Researcher: The target is a histidine kinase from Cytophagales, possibly a single domain of it.

Target sequence: MIHTSIGRFKGTIADLTQISKIGKENAQSGGMVNISDTIEEVLLDMRREMEETGVQLAVDMKECPQISFSKKNLKSVIYNLLSNAIKYRALNGPAHIQVSCHQTPEYVVLSIKDNGLGIDLTKKNKIFAMFTRLHTHVEGIGIGLYMVKKILENAGGRIEVDSKVGEGSTFSVYFKK

Starting binder: MKKIRFLYLTLNKNKDFYSFFALYRKGGKLYATAKRLSRKEAKKELKKIKKIADKKSAKKIKKALKKL

Predicted structure:
Amino acid sequence: MIHTSIGRFKGTIADLTQISKIGKENAQSGGMVNISDTIEEVLLDMRREMEETGVQLAVDMKECPQISFSKKNLKSVIYNLLSNAIKYRALNGPAHIQVSCHQTPEYVVLSIKDNGLGIDLTKKNKIFAMFTRLHTHVEGIGIGLYMVKKILENAGGRIEVDSKVGEGSTFSVYFKK
Amino acid sequence: MKKIRFLYLTLNKNKDFYSFFALYRKGGKLYATAKRLSRKEAKKELKKIKKIADKKSAKKIKKALKKL
């Protein structure tokens, strides 16, 4: 009974301060990073969330090159997208997450697809907003997706979403080559 | 002989359940699965994956089965 994780909290209590720093810094590029290796690290860190939800995950990175990007920022991007996919996972059947990668001439594109609740895309601007401006704050994908958007934009990339309510979402992040 | 090499495989006892986590490659893809299992379910799961595990992983699984 020794490796009980009750006293071990990851991604827990003080996220607001972290968000402010990330949004203002242009991270100095540390060199080439391997996206697949970074996904492995994040999955180990998220074991508890996966245990609690039972989500199944598959990663297909067959033709995904290394990218010039901050390892710390890449971990943050991947963590926030996977955390979001787990949070809004399918509840009436098996929950699946598929991670894949492809290239265009200008970008390396990492896609995270879930079979979860989906997003009403008429509210797309709200899902990337930092903190609510609404009279009623809707708990959701809020701060995490805002952080991803800022990290990618600061590095010359972007994030896109394709989704349908009741069917799931695909978030695609574009890393500039 | 399609034996699976588990990159990370743990089974930890908690107060009311066993925490199971597996990270492995199959067919060039990486898979991750995590479960909360009763003792009986944990024994069943370990026996199932032992059949498909490579030699090193099977040794780790056999050791875990003895503790159940």

Modeller: Every structure and binding outcome here is a prediction, with no experimental measurement behind it.

Researcher: Is R25V a gain, a loss or neutral for binding?

Modeller: A predicted gain, so it becomes the template. On the binder's second strand, R25 forms a salt bridge with target E40, whereas valine makes no steady contact. The pose shifts and binder A32 picks up target L43. Valine suits strands, which may help, but the contacts alone don't explain the gain.

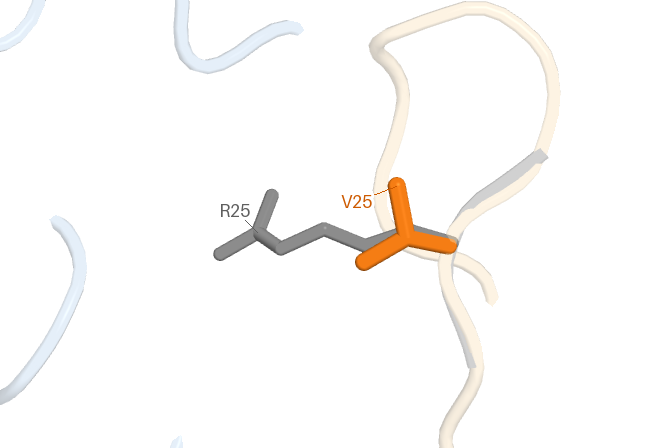
R25V, with no target residue near enough to draw; close-ups show old side chains in gray, new ones in orange and target residues in blue. Here and below, any dashes link polar atoms that lie close in one sampled model; the text counts only contacts that most of the models share.

Researcher: Does N14K make a stronger or weaker binder than the template?

Modeller: Weaker, in the prediction. This binder loop residue only grazes target M1, and lysine has no lasting contact. The pose moves, but so small a contact change offers little explanation.

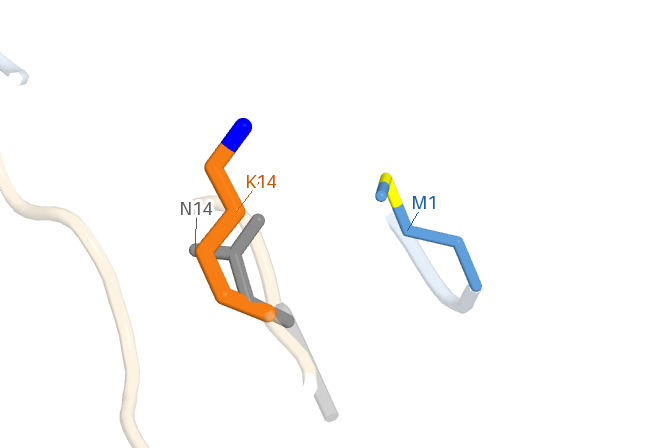
N14K, with target M1.

Researcher: How does A32L+A64V compare with the template?

Modeller: It probably underperforms by a wide margin. On the binder's third strand, leucine keeps alanine's packing against target L43, M50 and L57 and its backbone hydrogen bond to L57. V64, in the binder's second helix, merely brushes target I2. The pose shifts and binder R36 loses its salt bridge to target E52, but neither substitution can be singled out.

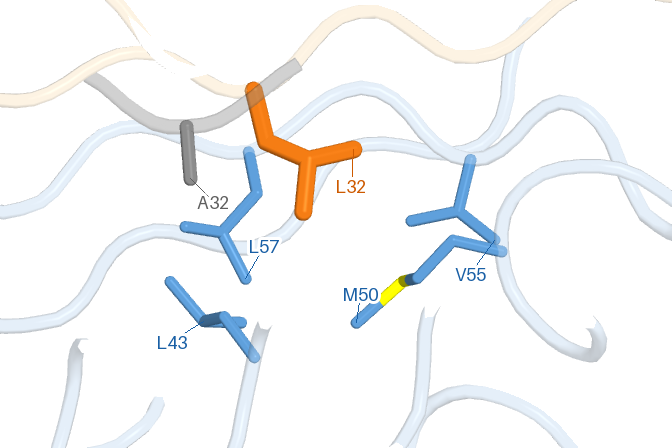
A32L, with target L43, M50, V55 and L57.

Researcher: Is binding diminished in F21W+L30I?

Modeller: Yes, it is predicted to be. On the second strand, tryptophan extends phenylalanine's contacts with target L44 and R47 to L43, M50 and E51. On the third, isoleucine keeps target V59 and M61 but lets go of E40. Binder S19 also loses its hydrogen bond to target E51, and binder A32 and A34 lose some packing. The larger ring may gain its contacts at its neighbours' expense.

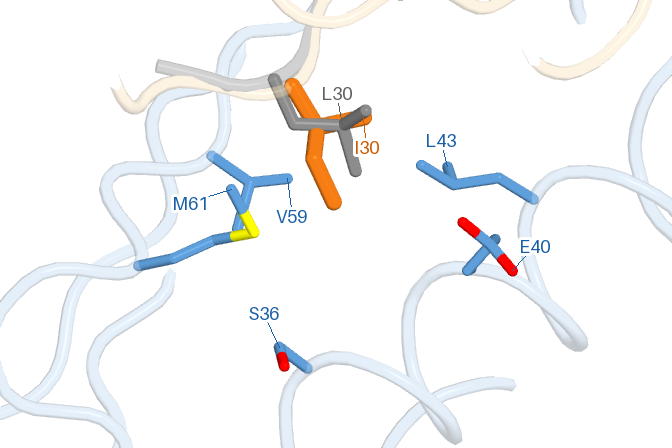
L30I, with target S36, E40, L43, V59 and M61.

Researcher: How would you label L7I?

Modeller: Neutral, as modelled, and the template stays. On the binder's first strand, leucine skims target Q18, S20 and E40, and isoleucine skims only E40. Binder A32 slips off target L43 with no evident cost. A similar side chain seems tolerable at this marginal position.

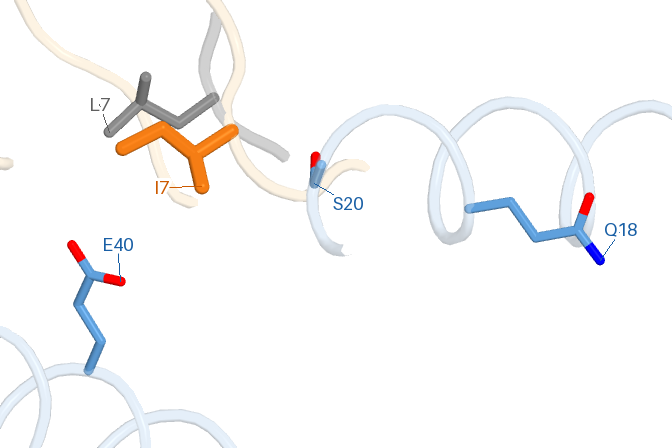
L7I, with target Q18, S20 and E40.

Researcher: Is V25R+A32L+K35G stronger or weaker?

Modeller: Predicted stronger, and all three carry forward. The restored arginine pairs with two acidic target residues, D37 and E40. L32 adds target V55 to its hydrophobic contacts, while G35, like the lysine, barely meets the target. Binder A34 and R36 gain backbone hydrogen bonds to target V55 and E51, respectively, although the S19 hydrogen bond and R36 salt bridge go. Glycine's flexibility may let the third strand settle closer. Since removing R25 helped earlier and A32L appeared in a much poorer mutant, context seems to matter.

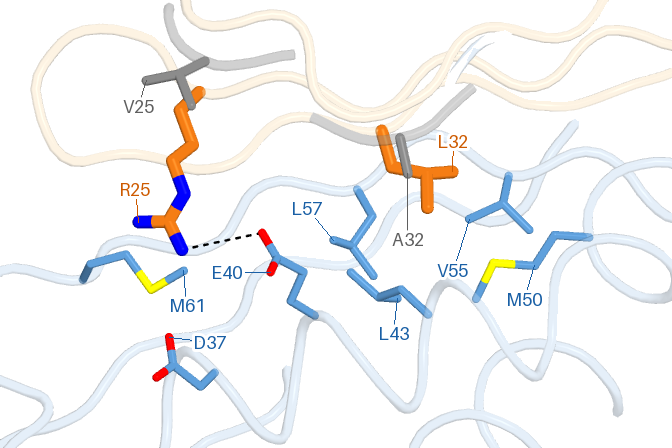
A32L and V25R, with target D37, E40, L43, M50, V55, L57 and M61.

Researcher: What does F21N+L30M do relative to this template?

Modeller: It probably falls short. Binder F21 covers target L44, R47, M50 and E51; asparagine keeps E51 and hydrogen-bonds to the R47 backbone, but gives up the hydrophobic pair. Binder M30 gains target I39 and L43 while losing M61, and binder R36 loses its backbone bond. Losing the ring is a plausible cost, though the substitutions aren't separated.

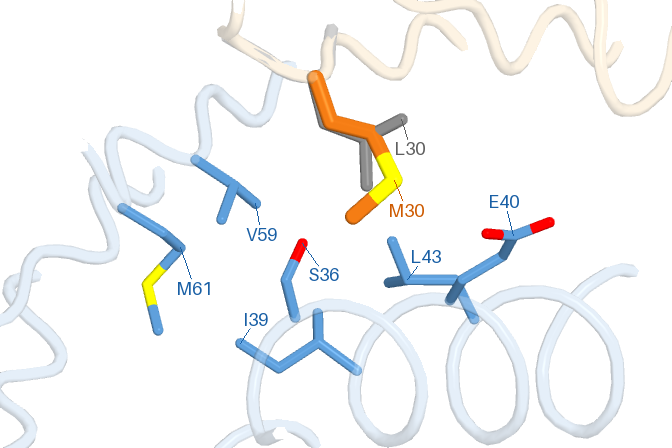
L30M, with target S36, I39, E40, L43, V59 and M61.

Researcher: Does L32M+G35T diminish binding?

Modeller: Yes, sharply, according to the prediction. Methionine holds target M50 and L57 but drops L43 and V55. Threonine hardly touches the target, yet the backbone bond between neighbouring binder R36 and target E51 disappears. That fits a need for flexibility at position 35, though poorer packing at 32 could also contribute.

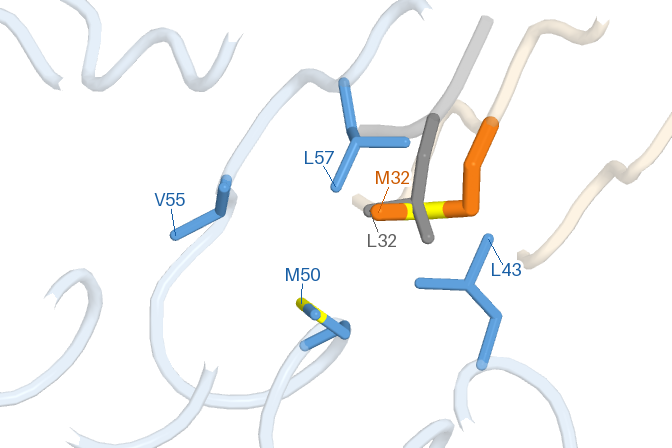
L32M, with target L43, M50, V55 and L57.

Researcher: Gain, loss or neutral for L23S+L46M?

Modeller: A large predicted loss. Binder L23, on the second strand, rests against target L44, and small, polar serine loses that contact. Binder L32 also leaves target V55. Position 46, in the binder's first helix, has no steady target contact either way, so I suspect the lost leucine packing, without excluding an effect on the fold.

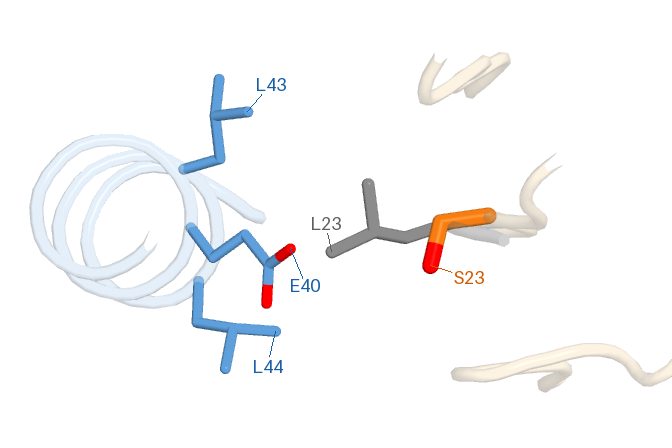
L23S, with target E40, L43 and L44.

Researcher: Would L23M+A34F bind more strongly or more weakly?

Modeller: Far more weakly, by prediction, and the mutant cannot be placed reliably on the target. In the template, binder L23 meets target L44, while binder A34 sits against target M50 and bonds to the V55 backbone. Phenylalanine may be too bulky there, but without a trustworthy pose that remains a guess.

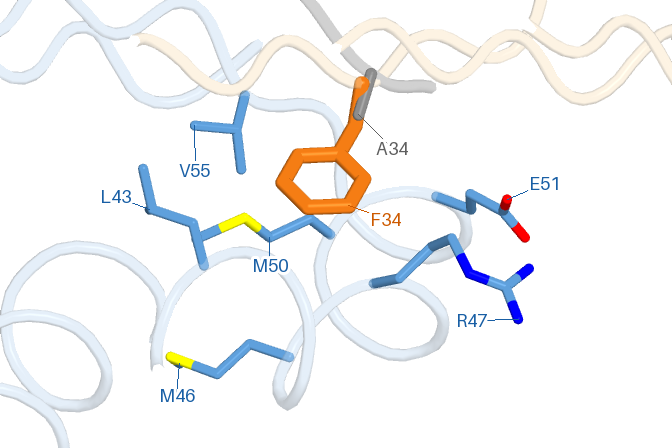
A34F laid onto the template's pose, with target L43, M46, R47, M50, E51 and V55.

Researcher: How does K13I+L23K+I61W measure up?

Modeller: It probably does far worse. Binder positions 13, on the first strand, and 61, in the second helix, make no steady target contact before or after. K23 trades packing on target L44 for a salt bridge with E40, and the binder adopts a different pose. Charge seems a poor replacement for hydrophobic contact, although the other substitutions could disturb the fold.

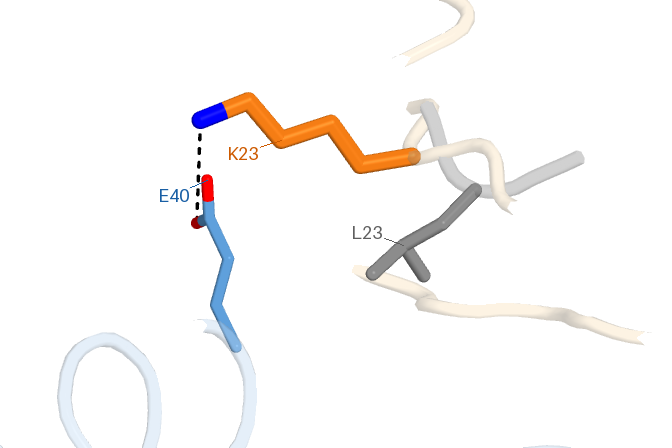
L23K, with target E40.

Researcher: Is binding reduced in T10S+F20Y+L30Q?

Modeller: Yes, a reduction is expected. Binder positions 10 and 20, on the first two strands, touch the target only lightly in either form. Q30 keeps the backbone bond to target V59 and adds hydrogen bonds to S36 and E40, but loses M61. Those polar bonds may not repay the loss of leucine's packing.

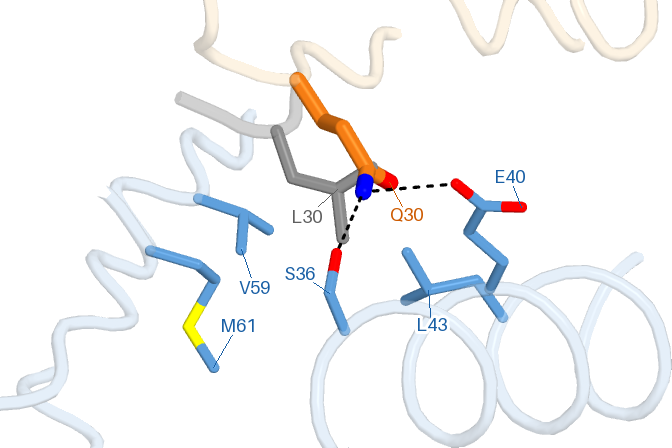
L30Q, with target S36, E40, L43, V59 and M61.

Researcher: Which label fits G28D+K29F?

Modeller: A computed gain, making this the template. In the binder loop before the third strand, D28 retains glycine's backbone bond to target M61 and adds packing against K62, whose positive charge may suit aspartate. F29 lies against target D60, as lysine did. Binder R25 gains target M61, while binder L32 loses target L43 and V55. Either substitution could be responsible.

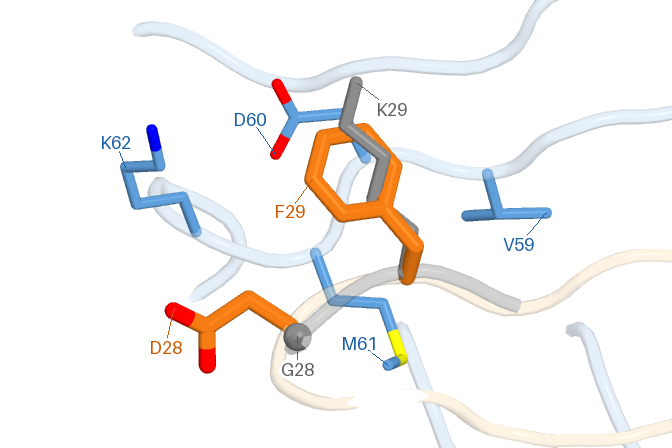
G28D and K29F, with target V59, D60, M61 and K62.

Researcher: Is D28L+F29L+L30P a stronger or weaker binder?

Modeller: Much weaker in the model, with no dependable pose. In the template, these residues run along target V59 to K62. Proline lacks a backbone amide hydrogen and disrupts strands, so it probably breaks the pairing with V59, though the other two changes may add to the damage.

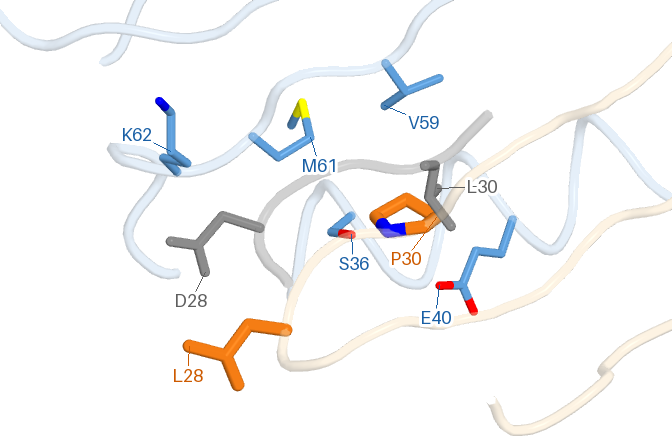
L30P and D28L, with target S36, E40, V59, M61 and K62.

Researcher: How does F29K+L32A fare against the template?

Modeller: It probably underperforms. Lysine still meets target D60, and alanine still meets M50 and L57, but binder A34 loses its backbone bond to target V55. New contacts, including a hydrogen bond from binder T33 to target Q56, apparently don't compensate. At least one of the two larger side chains seems to help.

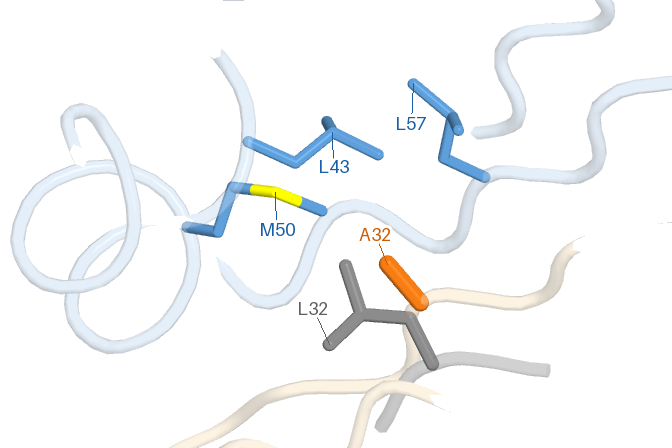
L32A, with target L43, M50 and L57.

Researcher: Which design comes out best overall?

Modeller: The one carrying G28D+K29F+A32L+K35G, with the original R25 back in place. It is predicted to bind far better than the starting design, through a confidently modelled interface.

Final binder: MKKIRFLYLTLNKNKDFYSFFALYRKGDFLYLTAGRLSRKEAKKELKKIKKIADKKSAKKIKKALKKL

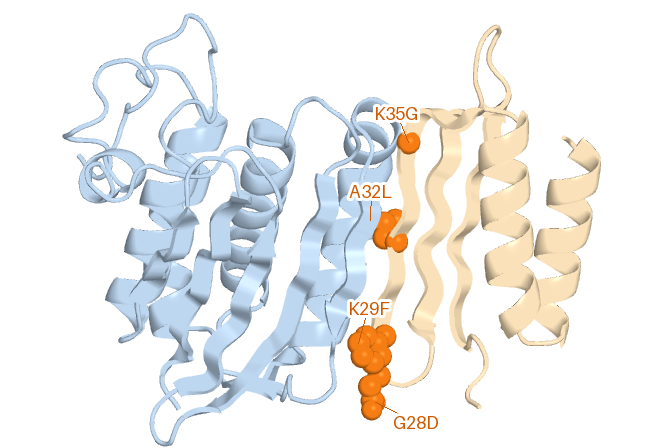
The final complex, with the target pale blue, the binder pale orange and side chains that differ from the start as orange spheres.

Researcher: What does this target want from a binder?

Modeller: The predictions favor a binder sheet that pairs with the target's exposed strand and covers the adjacent helix. Binder residues 28, 30, 32 and 34 make backbone bonds to target M61, V59, L57 and V55, and binder R36 adds one to target E51.

They favor hydrophobic side chains of moderate size beside that pairing: binder F21 over target L44, R47 and M50, L23 against L43 and L44, L30 against V59 and M61, and L32 against M50 and L57. Binder Y8 also covers target L44 and R47. Around the rim, the best design has R25 facing target D37 and E40, D28 and F29 beside target K62 and D60, and small residues at binder positions 34 and 35.

They argue against polar replacements at binder positions 21, 23 and 30, extra bulk at 21, 34 or 35, and proline in the pairing strand. Most of these preferences are inferred from combined substitutions, so they are better supported together than individually.